The target was a radical SAM domain protein from Fusobacteriota, possibly just one domain of it.

Target sequence: MKHYNIPVFISHFGCPNSCVFCNQKKITGIETDVTLDELEGIIEDYLKTLPKESRKEVAFFGGTFTGISIDLQRNYLEVVKRYIDRGLIDGIRMSTRPDYISREILLMLKEYGVTTIELGVQSLDPKVLELSGRGYSPEKVYEASLMIKESGINLGIQLMPGLPGSTDEKDFISAKKVVGIGPDMVRIYPTLVINGTQMEKLYYKGSFVPMTLKEAVERVVPIYALFEKEGINIIRVGLQPSEDIREDGVIVSGPFHPSFRELVEGEIYFRFLSQKKDKEGNLHIKANEKNISKIVGNRGINKKNLGKNFKISIDNNLSLKKISVNGNLITREEILNGVIIR

Starting minibinder: GEAEETKRRLAALFERMFLDFFNFLPDEHLELFFELFEEFLEMVAERDEVIEEDVDNFFEGFLDKHKDYFDEHKPFKLDVKQMQHTLRKFLQ

Predicted complex (target, then binder):
């Protein structure tokens, strides 16, 4: 059964915090907040277009849902709850901070049919959290995560590789700690320099240098492979700016690509296959047609970099979990193990 | 001036919506969604003042330019229309 989000953008006052990566200061959100009638209209419009045989969650985004007034939270939740009670909507998804979670709040959210909470964790390195102005410790993340899981609510975790003070090691250790938490899903969001943020000021002063696209892909590869190996659903990987970064554009600098996940997948295959040439330098691959683009890489980059002795052909008798490399069947797990650090 | 400030805030709202919607869109829509992003910001940058009609003309034009795609992917069309509505409301 296919899952759909019905997105509801809430543009209220953002977090008053000093997070270096948030563009909260440019928007006075009150003037664009969704009314209860508008919320109902959004839900009705999506229900007309979505398959009747699908799992549907209303997703509140655009700010920290638990940071708006409790009365407004209840009013929004009550609207959606009516559709849940009629069997038209299956749940509610929202994002929040680890320090905005309590057992009392979770009881209310569960009562109204909240099924998924995504925590903006960003890092589990204490110094990275400090330098980013998050205002909480890794212990708060563990506490909030446990409370969410104990409530029977699905847990999502967002990580931001490449924040100030981060390293390959720190970002990978954060990912390993996230595996230990055991979330149902993750987002991997390489750090960008966004206009109107403290990060932008650090960037122009030369105090922060964002990763290049290549560096970000390389950093994400072992994190991505670890999460996939552990069976954790990776629901989003990164953004990339267009070729033309405008003076007043939202993305000032950093590793933005609209197909960032594809770059990561291609690099995983490149690292694995570059070590698999036979004694004559040949590399003959057979794969399911749905895997071909990942193996050849974005714009064929792997085909170019693996050399003229690289040959690839379609074999749709192979599952998506296997490829043939010079006549040997290789599993996805073997490929992933080869790119995880060690 | 007041018009310049309104343009700056409109662009900021759009940029926030873009990043947030990106988290929920299927991968197959992301290239077209980024095209929407670039073209909208370009439209804003080319004008001394942006009014509700400019926003509506832009979105209706973009939806029409890619009509077959949006007819095939109606939930994505609704996502784009929600953006249009939010931006129009901001200018009211």
């Amino acid at each position: 059964m296919k899952h759909y989000n019905i997105p509801v953008f809430i543009s209220h006052f953002g977090c008053p915090n000093s997070c270096v990566f948030c563009n909260q200061k440019k928007i006075t959100g009150i003037e664009t907040d969704v009314t209860l009638d508008e919320l109902e209209g959004i839900i009705e419009d999506y229900l007309k277009t979505l398959p009747k045989e699908s799992r549907k969650e209303v997703a509140f985004f655009g700010g920290t849902f638990t940071g708006i007034s409790i009365d407004l939270q209840r009013n929004y939740l009550e609207v959606v709850k009516r559709y849940i009670d009629r069997g038209l909507i299956d749940g509610i998804r929202m994002s929040t901070r680890p320090d905005y979670i309590s057992r009392e709040i979770l009881l209310m959210l569960k009562e109204y049919g909240v099924t998924t909470i995504e925590l903006g964790v960003q890092s589990l390195d204490p110094k990275v959290l400090e330098l980013s102005g998050r205002g909480y410790s890794p212990e708060k993340v563990y506490e909030a995560s446990l409370m969410i899981k104990e409530s029977g609510i699905n847990l999502g975790i967002q990580l931001m590789p490449g924040l100030p003070g981060s390293t390959d090691e720190k970002d990978f250790i954060s990912a390993k700690k996230v595996v230990g938490i055991g979330p149902d899903m993750v987002r991997i969001y390489p750090t960008l320099v966004i206009n109107g943020t403290q990060m932008e000021k650090l960037y122009y002063k030369g105090s922060f240098v964002p990763m290049t696209l290549k560096e970000a892909v390389e950093r994400v590869v072992p994190i991505y492979a670890l999460f996939e190996k552990e069976g954790i659903n990776i629901i989003r990987v990164g953004l990339q700016p267009s070729e033309d970064i405008r003076e007043d554009g939202v993305i000032v600098s950093g590793p933005f690509h609209p197909s960032f996940r594809e770059l990561v997948e291609g690099e995983i295959y490149f690292r694995f296959l570059s070590q698999k040439k036979d004694k004559e330098g040949n590399l003959h691959i057979k794969a399911n047609e749905k895997n071909i683009s990942k193996i050849v890489g974005n714009r064929g980059i792997n085909k170019k970099n693996l050399g003229k002795n690289f040959k690839i052909s379609i074999d749709n008798n192979l599952s998506l979990k296997k490829i043939s490399v010079n006549g040997n069947l290789i599993t996805r797990e073997e490929i992933l193990n080869g790119v995880i650090i060690r | 001036g007041e018009a310049e400030e309104t343009k700056r805030r409109l662009a900021a709202l759009f940029e926030r919506m873009f990043l947030d919607f990106f988290n929920f869109l299927p991968d197959e829509h992301l290239e077209l969604f980024f095209e929407l992003f670039e073209e909208f910001l370009e439209m804003v940058a080319e004008r001394d003042e942006v009014i509700e009609e400019d926003v509506d003309n832009f979105f209706e034009g973009f939806l029409d330019k890619h009509k077959d795609y949006f007819d095939e992917h109606k939930p994505f069309k609704l996502d784009v229309k929600q953006m249009q509505h939010t931006l129009r409301k901001f200018l009211q």

Every structure and effect described here was predicted by a model, not measured.

The first trial made the swap F37R in the binder's helix 2, and the variant was predicted to associate more readily than the starting design. F37 had rested against target V250, whereas the arginine only grazed target P241. The benefit may have been indirect, since binder F34 gained packing against target P258 and binder F90 against target T28, although binder L13 left target I27. This variant became the parent, meaning the best design so far and the base for further swaps.

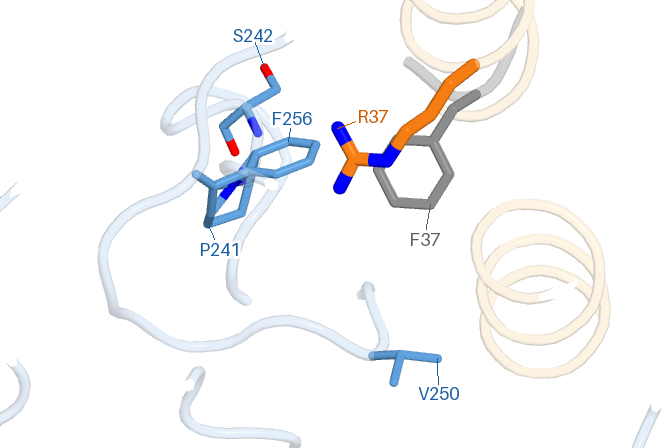
F37R near target P241, S242, V250 and F256, with the old side chain gray, the new one orange and target residues blue. Here and below, any dashes link polar atoms that lie close in one sampled model; the text goes by what most predictions agree on, which may be fewer bonds.

With L25Y, in the loop after binder helix 1, computed affinity declined relative to the parent. The backbone of L25 had hydrogen-bonded to target R236, and the tyrosine kept only a glancing contact there. Binder F34 also lost target P258, so the larger ring may have shifted the loop and the helix after it. The leucine stayed.

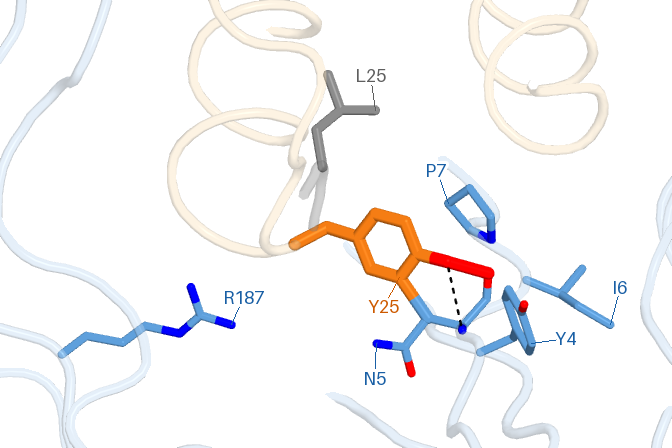
L25Y, with the old binder laid onto the new pose, near target Y4, N5, P7 and R187.

Next came L41F in binder helix 2, and binding rose, per the model. L41 had made no consistent target contact, and the phenylalanine merely brushed target V250. In helix 1, however, binder R8 gained a salt bridge to target D248, and binder E15 gained packing with target I251 and a hydrogen bond to its backbone. The ring perhaps helped seat that helix against the target loop. L41F was carried forward.

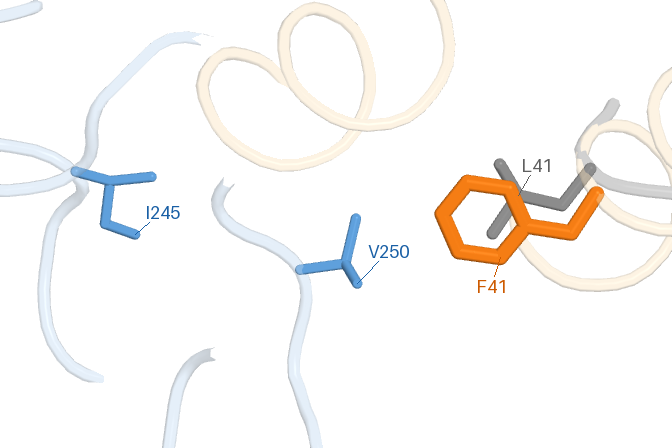
L41F beside target I245 and V250.

Relative to the parent, D79I in helix 4 gave an equivalent predicted binder. The aspartate's hydrogen bonds to target Y46 gave way to isoleucine packing against target P7. The new nonpolar contact plausibly offset the lost polar ones, and the swap was not kept.

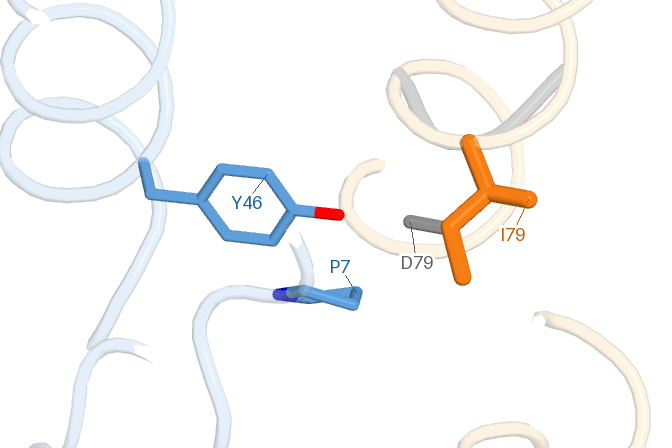
D79I with target P7 and Y46.

From what the model said, R9N in binder helix 1 likely had no effect on binding. The arginine had only skimmed target E247, so there was apparently little to lose when the shorter asparagine made no lasting contact. The parent was unchanged.

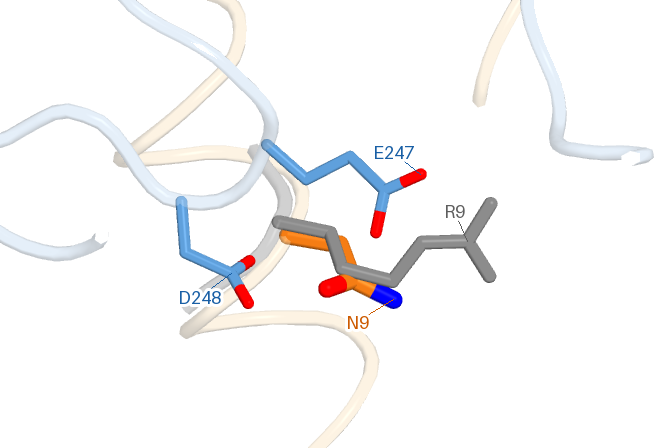
R9N near target E247 and D248.

With L78E included in helix 4, the binder was expected to track the parent closely. Like the leucine, the glutamate lay against target D45 and Y46, though it put a negative charge beside the acidic D45. The retained packing and a new hydrogen bond from binder Q82 to target Y46 may have balanced that repulsion. L78 was retained.

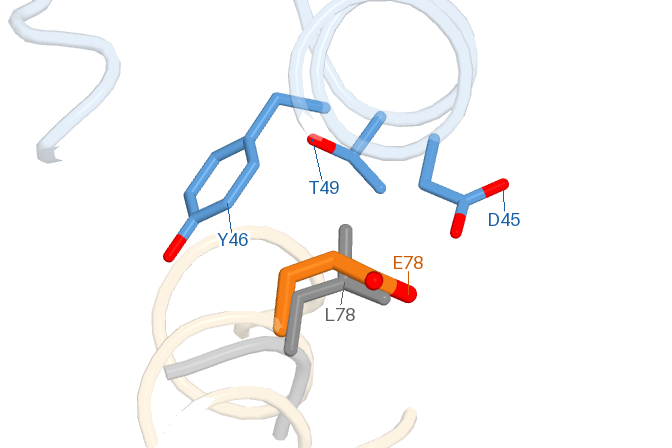
L78E alongside target D45, Y46 and T49.

The F18R variant, altered in helix 1, was predicted to associate far less readily than the parent. F18 had nestled against target L239 and F256, while the arginine found no stable partner on the target. Binder E15 also lost its hold on target I251. A charged side chain probably suited this hydrophobic patch poorly, and the swap was dropped.

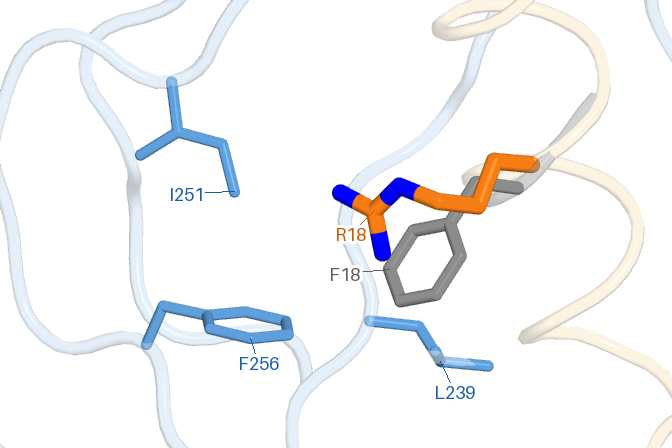
F18R near target L239, I251 and F256.

In silico, the F18M variant's affinity declined relative to the parent, though less steeply than with arginine. Methionine likewise lost the packing on target L239 and F256, and binder E15 again let go of target I251. Being nonpolar was apparently not enough, which suggested that the ring's shape and bulk mattered too. F18 stayed.

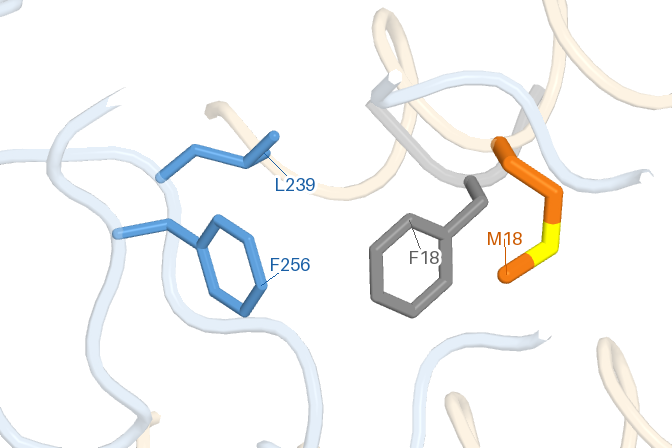
F18M with target L239 and F256.

T86D was tried in binder helix 4, and modelled binding dropped sharply. Neither side chain touched the target consistently, so direct contacts did not explain the result. Elsewhere, binder L13 and M17 both came off target F9. One possibility was that a negative charge near target D33 disturbed how the binder sat. The swap was discarded.

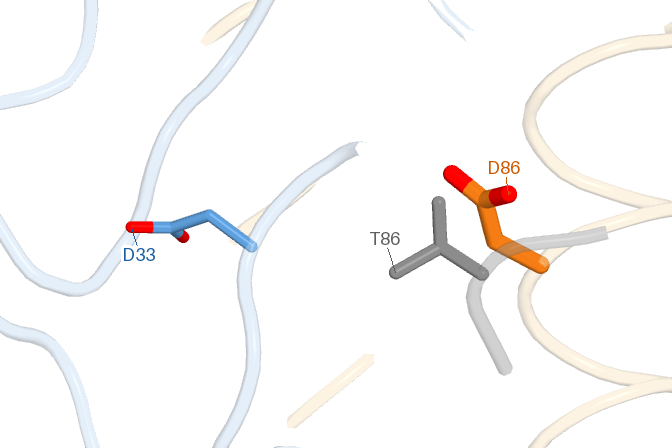
T86D near target D33.

Compared with the parent, P75A in helix 4 made for an equally good binder in the prediction. Proline had leaned on target T49 and L50, whereas alanine only just reached them and target Y46. That packing seemed to contribute little, and the parent kept its proline.

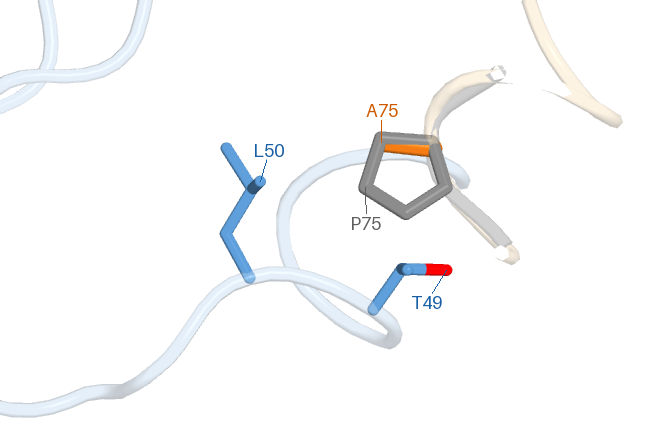
P75A beside target T49 and L50.

According to the model, D20G in binder helix 1 likely enhanced binding. The aspartate had pressed against target F9, F61 and S242 and hydrogen-bonded to target G62 and S242. Glycine retained only faint contact with F61 and S242, while binder F24 gained packing on target P7. Burying a carboxylate beside aromatic rings means stripping away its water, which may have cost more than the hydrogen bonds repaid. D20G joined the parent.

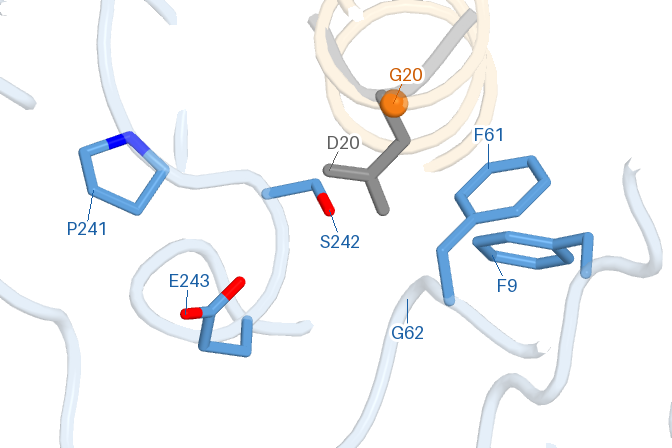
D20G among target F9, F61, G62 and S242.

Carrying M17L in helix 1, the binder was expected to perform much like the parent. Both side chains sat against target F9, suggesting that either nonpolar residue could cover that ring. Binder Q82 lost its hydrogen bond to the backbone of target F9 without evident cost. M17 remained.

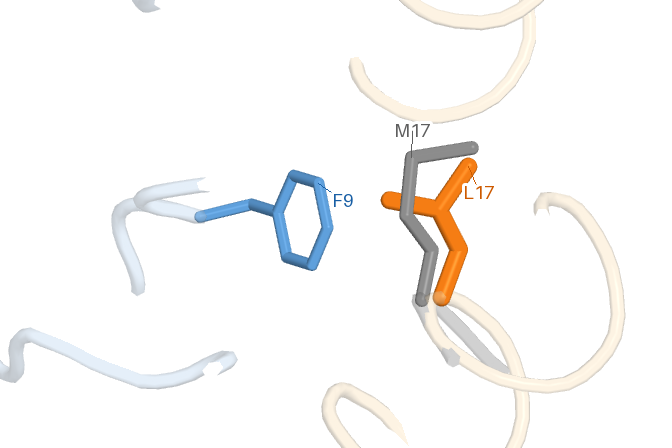
M17L next to target F9.

The T86Q variant was predicted to associate as readily as the parent. In this parent, binder T86 did contact target F9, and glutamine preserved that packing while adding a hydrogen bond to the backbone of target T32. Tolerance of a larger, neutral residue hinted that charge had been the problem with T86D, although the two swaps had different parents. T86Q was not adopted.

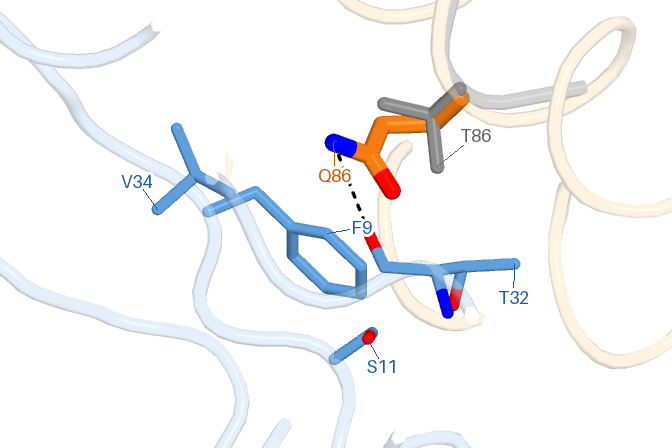
T86Q with target F9, S11, T32 and V34.

For R9Q, computed affinity was on par with the parent. Binder R9 by then formed a salt bridge with target E247, which the glutamine hardly reached. Together with R9N, this suggested that the position did not need a positive charge. The arginine stayed.

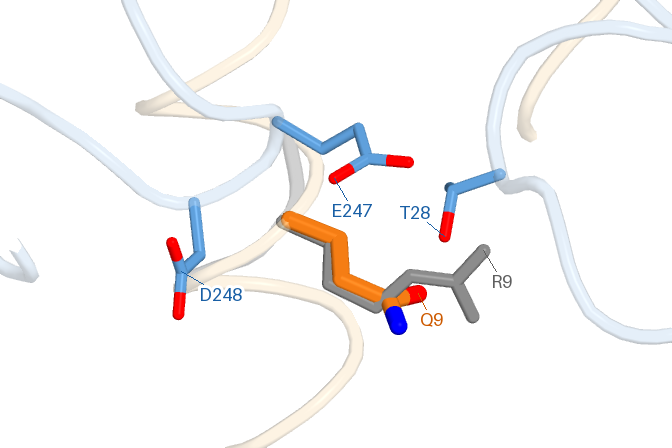
R9Q near target T28, E247 and D248.

R16M was tried in binder helix 1, and binding held steady, per the model. The arginine had packed against target F9, S11 and I245 and hydrogen-bonded to the backbones of target S11 and G62. Methionine gave up those bonds but lay against target F9, G62 and I245, so a long side chain's packing may have been sufficient. The swap was not carried forward.

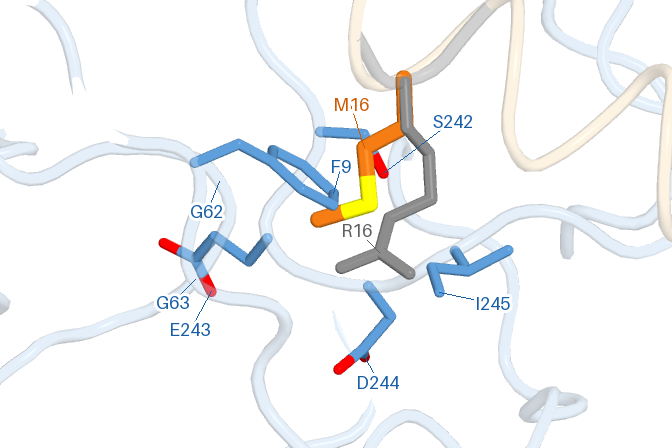
R16M among target F9, G62, S242 and I245.

Relative to the parent, E31R in helix 2 gave a binder of similar predicted strength. The glutamate had rested on target P258 and hydrogen-bonded to target S259, while the arginine only brushed target S259 and N298. Even a charge reversal was tolerated, so those contacts were probably dispensable. E31 was retained.

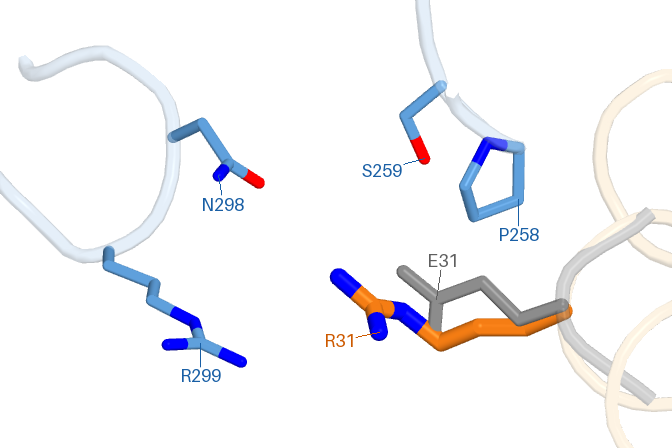
E31R near target P258, S259, N298 and R299.

The best design overall combined F37R, L41F and D20G. It was predicted to bind far better than the start, and its interface was modelled with confidence.

Final sequence: GEAEETKRRLAALFERMFLGFFNFLPDEHLELFFELREEFFEMVAERDEVIEEDVDNFFEGFLDKHKDYFDEHKPFKLDVKQMQHTLRKFLQ

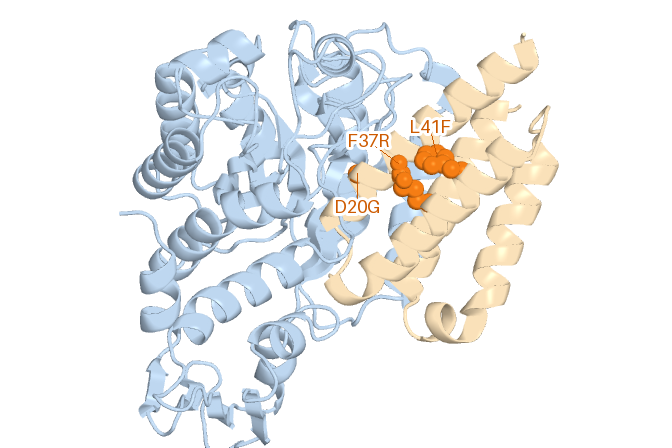
The whole final complex, with the target pale blue, the binder pale orange and the side chains that differ from the start as orange spheres.

For this target, the predictions favored a largely hydrophobic face on binder helix 1. Binder L13 and M17 covered target F9, binder F21 and F24 met target P7 and F61, and binder L19 and F22 met target L239. From helix 2, binder F34 extended that surface to target F256 and P258. Polar contacts surrounded it: the backbones of binder F22, N23 and L25 engaged target R236 and R187, and binder D27 paired with target R236 and R261. On helix 4, binder Q82 bonded to the backbone of target P7 and F9, while binder H85 and K89 held target E38. Most of these positions were never swapped, so their importance was inferred from the structure alone.

Among the binder positions that were varied, the predictions favored glycine over aspartate at 20, arginine at 37 and phenylalanine at 41, all with little direct target contact. They also favored keeping leucine at 25 and phenylalanine at 18, although F18 was not a steady contact in the final complex. Positions 9, 16, 17, 31, 75, 78 and 79 tolerated the alternatives tried. The swaps they argued against were tyrosine at 25, methionine at 18 and, most strongly, arginine at 18 or aspartate at 86.